# A nanobody against an archaeal flavodoxin-like protein

The starting design is a nanobody that rests two of its binding loops, CDR2 and CDR3, against helices of a flavodoxin-like domain-containing protein from Archaea.

Target sequence: MKALVVYDTKYGMTEKIALAISSGMKGAGITDLAVKKAGDATEEDFGSSDAWIVGAPTHMTGLTKPTKKALKTAMKAGASGKRCTAFDTRFRSADKGAVDKIKRTFQEAGIKVIVEPEWFIVTGMKGPLADGEEAKAATFGQKIAVELNR

Starting binder sequence: QVQLVESGGGLVQPGGSLRLSCAASGFTIRDYNMGWFRQDPGKEREFVAALLPNSDVAAYADSVKGRFTISRDNAKNTLYLQMNNPKPEDTAVYYCARNQPGGNFLKPGNYDYWGQGTQVTVSS

Modelled complex:
Amino acid sequence: MKALVVYDTKYGMTEKIALAISSGMKGAGITDLAVKKAGDATEEDFGSSDAWIVGAPTHMTGLTKPTKKALKTAMKAGASGKRCTAFDTRFRSADKGAVDKIKRTFQEAGIKVIVEPEWFIVTGMKGPLADGEEAKAATFGQKIAVELNR
Amino acid sequence: QVQLVESGGGLVQPGGSLRLSCAASGFTIRDYNMGWFRQDPGKEREFVAALLPNSDVAAYADSVKGRFTISRDNAKNTLYLQMNNPKPEDTAVYYCARNQPGGNFLKPGNYDYWGQGTQVTVSS
């Protein structure tokens, strides 16, 4: 079992969440885990991984360009047999976020969403994250790991 | 003050069942990672099961999967370990423990509070 966490980040808040999720997955027994920025993720990264966890900051115009590119790369690598979930960072006031589009992309490709996507609150444009969000992210990572090891 | 008190240990026949309880006080059990560990004489404490905060998501050691079930009753602030089809190898002192949300639940060193333990003996 190999898991891949791919994230885009503008001010480092989504990166902090991705690292917390990754720490939670490792602390729950996932031993083969790669973490990549969306702009650095290759077709081989996606193709060699059994599970894809994709995260991005939320913005009004849709997914960020690096996130769109990473999803296109993932689809080129092949969706068959893959499991996935998603996360985003957002302001508390946001009704929707990047996870809605990421989840839709995975579902339209027939990829099994194994854990309900989660989102994490930023208190301002450049952060910080709301109190407790990194612990929530680590717990989300633990939920992913439990499902992958089922 | 945080306290964890195990009960329900005793002698059980192979293939039988036993339920351990862990009554918690001084904190809300739902908000924490809660775990069960066990210890053979002369060995380190071994992970048995964990229950994640605010959810029914549970993790189990491979040696107990399908036989043991961790659960909690939030109204009673109590954690349970249901031990079905116990084997002689399950003979140990069983401890419940608290870990912070998101903490590595596989390692006993990450748990900040422990109960006194309850002995489970599975006869042959």

Residues are numbered sequentially along each chain, not by an antibody scheme. All structures and binding effects here are computed rather than measured.

In the binder's CDR2, Leu52 lies against target Gln142 and Lys143, Pro53 against target Thr139, and Val57 against target Lys143 and Val146. In CDR3, the backbones of Gly102 and Gly103 hydrogen-bond to target Gln142, and Gly102 also bonds to target Thr139. Binder Asn104, Phe105 and Leu106 cover a neighbouring patch at target Gly27 and Ala28.

## The two loops around target Gln142

The first variant changes binder leucine 52 to asparagine and valine 57 to leucine. Between them, the old side chains cover target Gln142, Lys143 and Val146. Owing to these substitutions, the modelled complex weakens greatly. No reliable pose emerges, so new contacts cannot be read. Asparagine may be too polar to replace leucine against the hydrocarbon stems of glutamine and lysine.

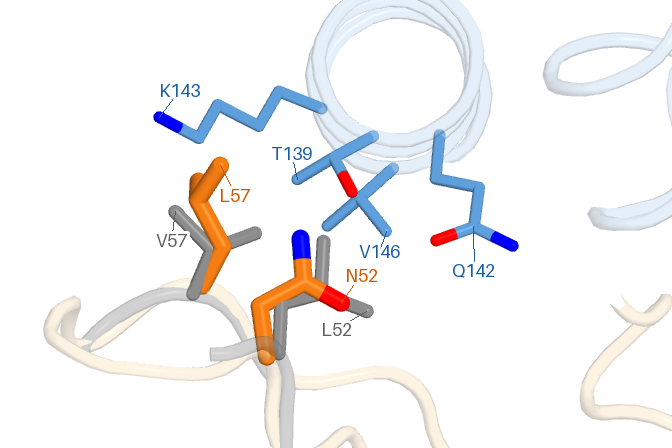
Leucine 52 to asparagine and valine 57 to leucine, overlaid on the earlier pose, with old side chains gray, new ones orange, and target Gln142, Lys143 and Val146 blue. The close-ups each come from a single predicted structure, whose polar contacts are dashed; some don't hold up in repeat predictions, and the text doesn't count them.

The next variant changes binder asparagine 33 to threonine and phenylalanine 105 to methionine. Asn33, in CDR1, grazes target Gln142, while Phe105 rests on target Ala28 and Gln142. Here the pair sharply lowers predicted binding. The binder's placement becomes uncertain, perhaps because flexible methionine cannot supply the ring's broad, rigid surface.

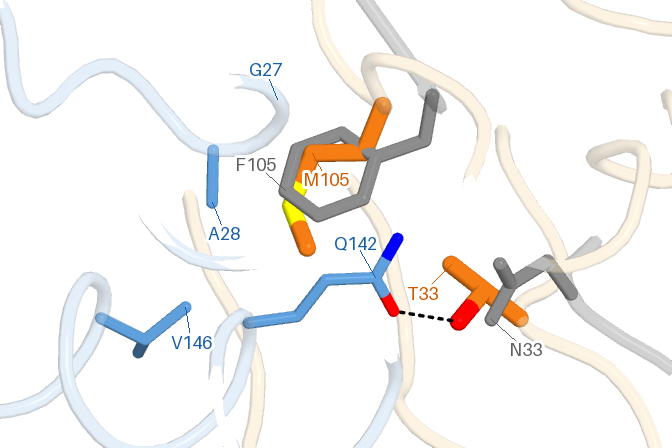
Phenylalanine 105 to methionine and asparagine 33 to threonine, with target Ala28, Gln142 and Val146.

Binder glycine 102 to phenylalanine and glycine 103 to tyrosine put rings on the two residues whose backbones bond to target Gln142. Assessed against the target, this variant shows a large loss in predicted affinity. It has no dependable pose. A backbone this close to the helix probably leaves little room for two bulky side chains.

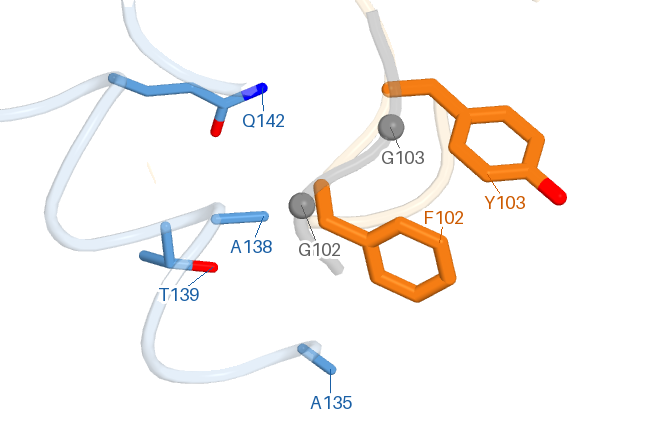
Glycine 102 to phenylalanine and glycine 103 to tyrosine, with target Ala138, Thr139 and Gln142.

Another variant changes binder alanine 58 to leucine and glycine 102 to aspartate. Ala58 just reaches target Val146, and Gly102 bonds to target Thr139 and Gln142. The variant is predicted to perform far worse than the best design so far, still the starting one. Its contacts are unresolved, but pressing a charge against the helix could be costly.

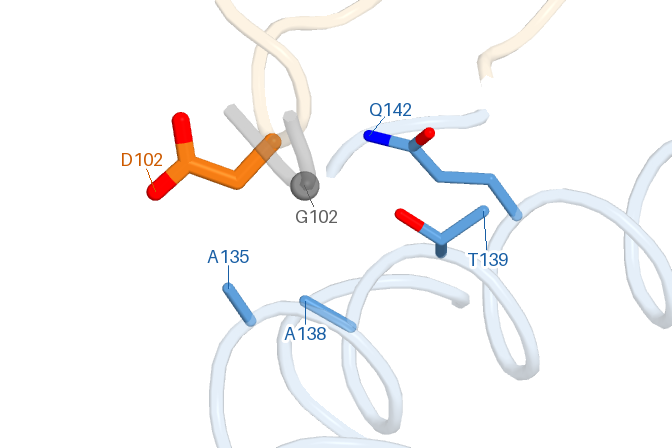
Glycine 102 to aspartate, with target Ala135, Ala138, Thr139 and Gln142.

## The flanks at target Val146 and Ala28

Binder valine 57 to tyrosine and leucine 106 to aspartate alter both flanks, where Val57 meets target Lys143 and Val146 and Leu106 meets target Ala28. With these substitutions, the predicted complex weakens severely and lacks a clear arrangement. Tyrosine may be too large, and aspartate is a poor partner for alanine's methyl group.

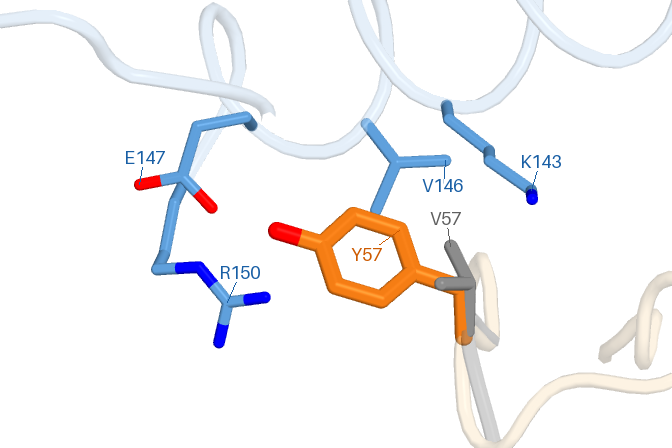
Valine 57 to tyrosine, overlaid on the earlier pose, with target Lys143, Val146 and Glu147.

Next come binder valine 57 to isoleucine and glutamine 100 to isoleucine. Val57 touches target Lys143 and Val146, whereas Gln100 has no lasting target contact. Here the pair raises predicted binding, and both substitutions are carried forward.

Ile57 keeps valine's contacts and also reaches target Glu147. Binder Pro53 now leans on target Lys143 and makes a backbone hydrogen bond to it, and binder Ala59 meets target Val146, although Leu106 slips off target Ala28. Isoleucine keeps valine's branch near the backbone and adds a carbon, which plausibly fills the gap to the helix better. Ile100 makes no steady contact but could contribute by shaping CDR3.

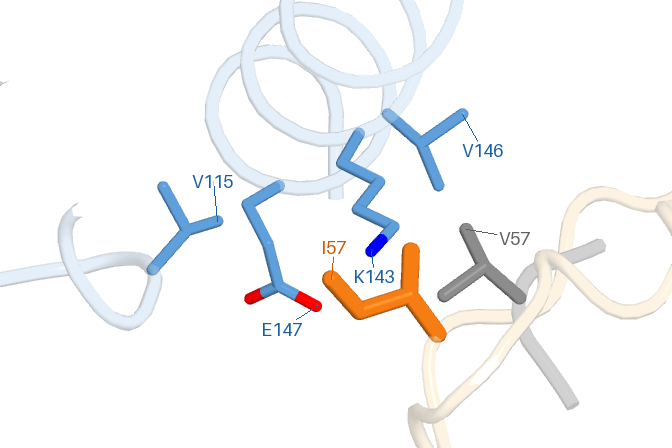
Valine 57 to isoleucine, with target Val115, Lys143, Val146 and Glu147.

## Side chains over target Gln142 and Lys143

On this new background, binder leucine 52 to asparagine is paired with asparagine 54 to tyrosine. Leu52 covers target Gln142 and Lys143, and Asn54 only brushes that lysine. Evaluated against the target, the variant shows a steep loss in computed affinity and cannot be placed reliably. Both variants containing Asn52 fare badly, suggesting a need for nonpolar packing here, though neither isolates the substitution.

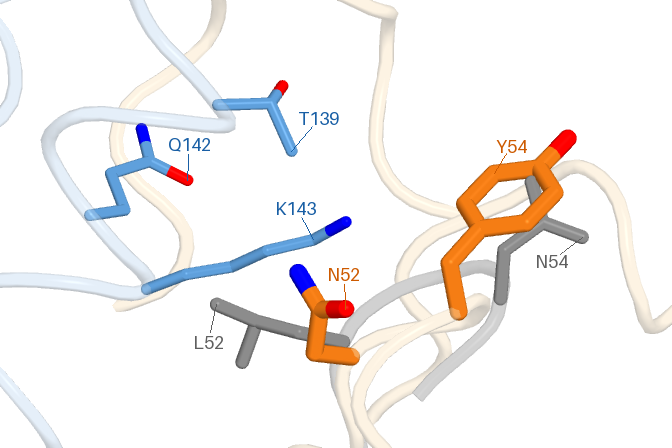
Leucine 52 to asparagine and asparagine 54 to tyrosine, overlaid on the earlier pose, with target Thr139, Gln142 and Lys143.

The following variant changes binder asparagine 33 to tyrosine and phenylalanine 105 to tyrosine. Asn33 skims target Gln142, and Phe105 now contacts target Ala28, Gln142 and Val146. Its predicted binding is far worse than that of the best design so far, with no trustworthy pose. A hydroxyl at 105 might be buried without a partner, or a ring at 33 might crowd the interface.

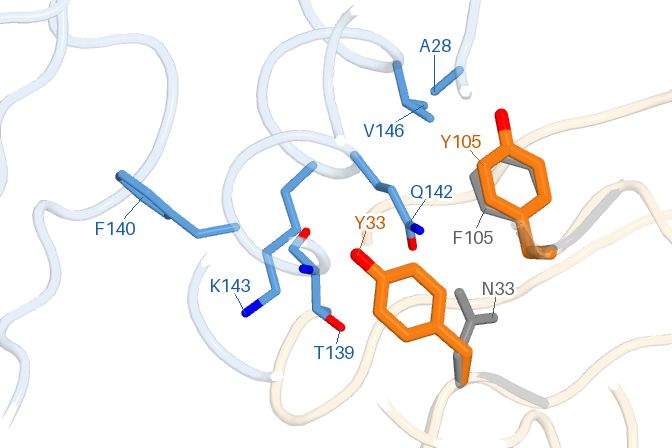
Phenylalanine 105 to tyrosine and asparagine 33 to tyrosine, overlaid on the earlier pose, with target Ala28, Gln142 and Val146.

## Along CDR3

Binder glycine 103 to alanine comes with leucine 106 to tyrosine. Gly103 bonds through its backbone to target Gln142, while Leu106 now only grazes target Gly27. Owing to these substitutions, the modelled complex strengthens, and both are kept.

Ala103 preserves the backbone bond, and Tyr106 regains the contact with target Ala28. The small methyl group may stiffen the loop without crowding it, and the longer aromatic side chain may span a gap that leucine leaves. Either or both could account for the gain.

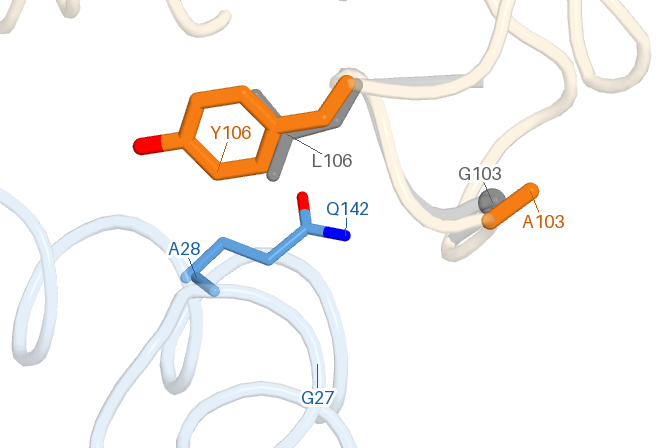
Glycine 103 to alanine and leucine 106 to tyrosine, with target Gly27, Ala28 and Gln142.

Binder isoleucine 57 to valine and tyrosine 106 to leucine restore two starting residues. Ile57 by now touches target Val115, Lys143, Val146 and Glu147, and Tyr106 touches target Ala28. Here the pair greatly lowers expected binding and leaves the pose unresolved. Trimming both flanks probably loses packing, although the starting design docks with these same residues, so their context seems to matter.

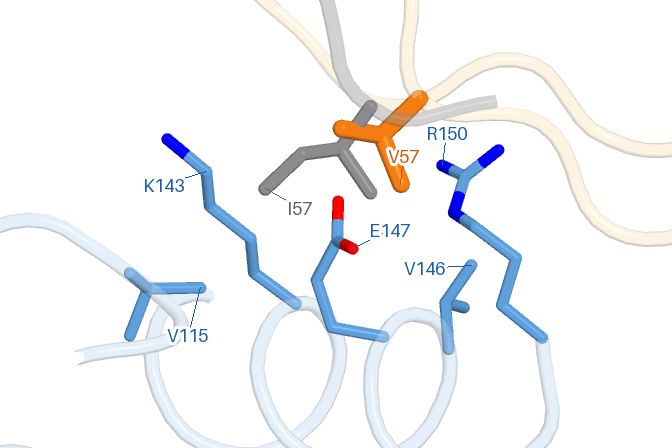
Isoleucine 57 to valine, with target Val115, Lys143, Val146 and Glu147.

The next substitutions are binder proline 101 to isoleucine and tyrosine 106 to glutamate. Pro101 lightly touches target Ala135, and Tyr106 sits on target Ala28. Set against the target, this variant shows a large drop in predicted affinity, without a credible pose. Removing proline may loosen the loop, and glutamate, like aspartate earlier, brings charge to a nonpolar patch.

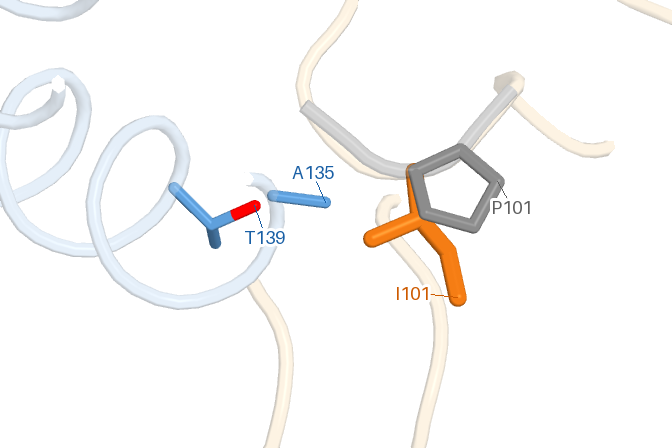
Proline 101 to isoleucine, with target Ala135 and Thr139.

Binder glycine 102 to threonine and tyrosine 106 to isoleucine replace, respectively, a backbone partner of target Gln142 and the ring on target Ala28. In the predictions, this variant falls far below the best design so far and has no settled placement. Phenylalanine, aspartate and threonine at 102 all accompany large losses, so this position may lack room for a side chain, though each comes with a second substitution.

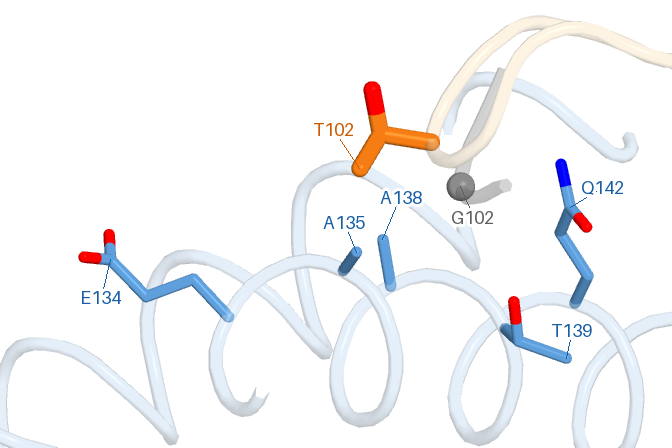
Glycine 102 to threonine, with target Ala135, Ala138, Thr139 and Gln142.

## CDR2 beside target Lys143

Binder proline 53 to threonine is combined with tyrosine 106 to leucine. Pro53 rests on target Thr139 and bonds through its backbone to target Lys143, while Tyr106 covers target Ala28. With this pair, the predicted complex weakens.

Thr53 keeps the backbone bond but leaves Thr139, and Leu106 merely brushes target Gly27. Target Gln142 gains a hydrogen bond with binder Asn33 and loses the one with Gly102. Reduced packing at both substituted sites is a likely cause of the loss.

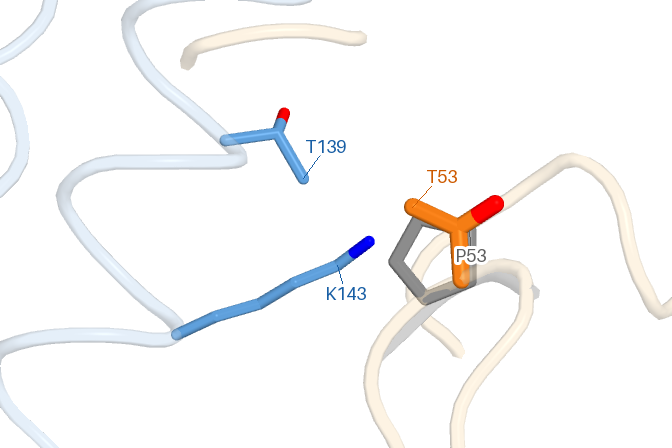
Proline 53 to threonine, with target Thr139 and Lys143.

Binder proline 53 to alanine and isoleucine 57 to alanine shorten the side chains lying on target Thr139 and on the target patch of Val115, Lys143, Val146 and Glu147. Here the substitutions sharply lower computed binding. No firm pose remains, and methyl groups are probably too small to cover these surfaces.

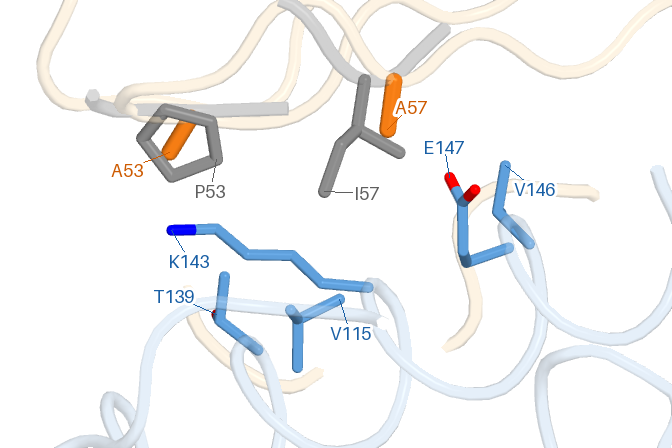
Isoleucine 57 to alanine and proline 53 to alanine, with target Val115, Thr139, Lys143 and Val146.

Another variant changes binder serine 55 to glutamine and isoleucine 57 to valine. Ser55 has only a glancing contact with target Lys143, while Ile57 fills the patch around target Val146. Assessed against the target, it shows a large loss in predicted affinity, and its contacts cannot be assigned. Both returns to valine fare badly, hinting that isoleucine's extra carbon matters, though Gln55 may also interfere.

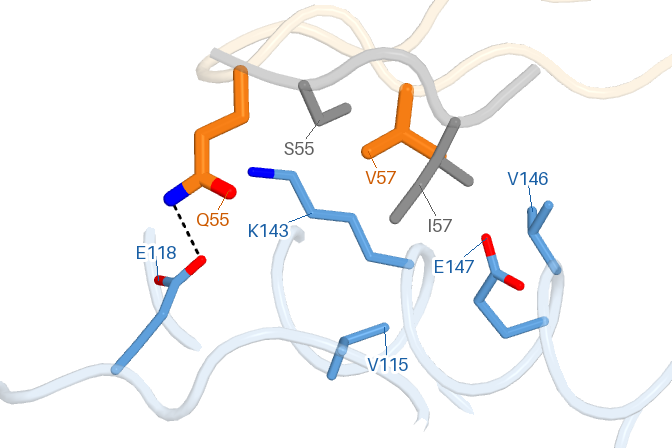
Isoleucine 57 to valine and serine 55 to glutamine, with target Val115, Lys143, Val146 and Glu147.

Binder proline 53 to glutamate and isoleucine 57 to threonine introduce polar groups where the old side chains meet target Thr139 and the Val146 patch. Against the target, this variant is predicted to perform far worse than the best design so far.

Glu53 retains proline's contacts, but Thr57 keeps only target Val146. Target Gln142 again trades its bond with binder Gly102 for one with Asn33. The smaller, polar threonine probably packs less well, and the repeated trade suggests that Pro53 helps set how the binder sits.

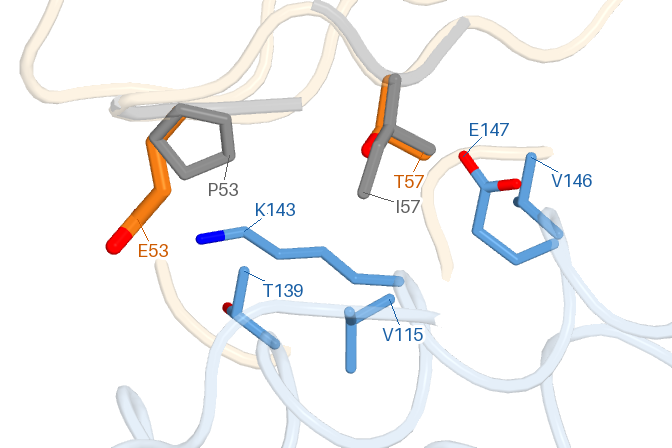
Isoleucine 57 to threonine and proline 53 to glutamate, with target Val115, Thr139, Lys143, Val146 and Glu147.

## The whole interface

The best design overall carries valine 57 to isoleucine, glutamine 100 to isoleucine, glycine 103 to alanine and leucine 106 to tyrosine. It is predicted to bind far better than the starting design, and its interface is modelled with confidence.

Final binder sequence: QVQLVESGGGLVQPGGSLRLSCAASGFTIRDYNMGWFRQDPGKEREFVAALLPNSDIAAYADSVKGRFTISRDNAKNTLYLQMNNPKPEDTAVYYCARNIPGANFYKPGNYDYWGQGTQVTVSS

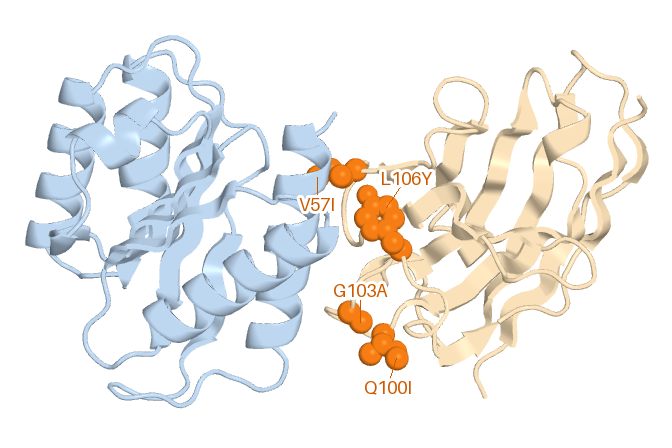
The final complex, with the target pale blue, the binder pale orange and the side chains that differ from the start as orange spheres.

The predictions favor a binder that lays nonpolar side chains along the target helix from Thr139 to Glu147: leucine at binder position 52, proline at 53 and isoleucine at 57. In CDR3 they favor glycine at 102 and alanine at 103, small residues whose backbones can bond to target Gln142, followed by phenylalanine at 105 and tyrosine at 106 over target Ala28.

They disfavor variants with polar replacements at 52, 53 or 57, a shorter or much bulkier residue at 57, sizeable side chains at 102, or a negative charge at 106. Because every substitution comes in a pair, each of these preferences is an inference, best supported where several variants agree.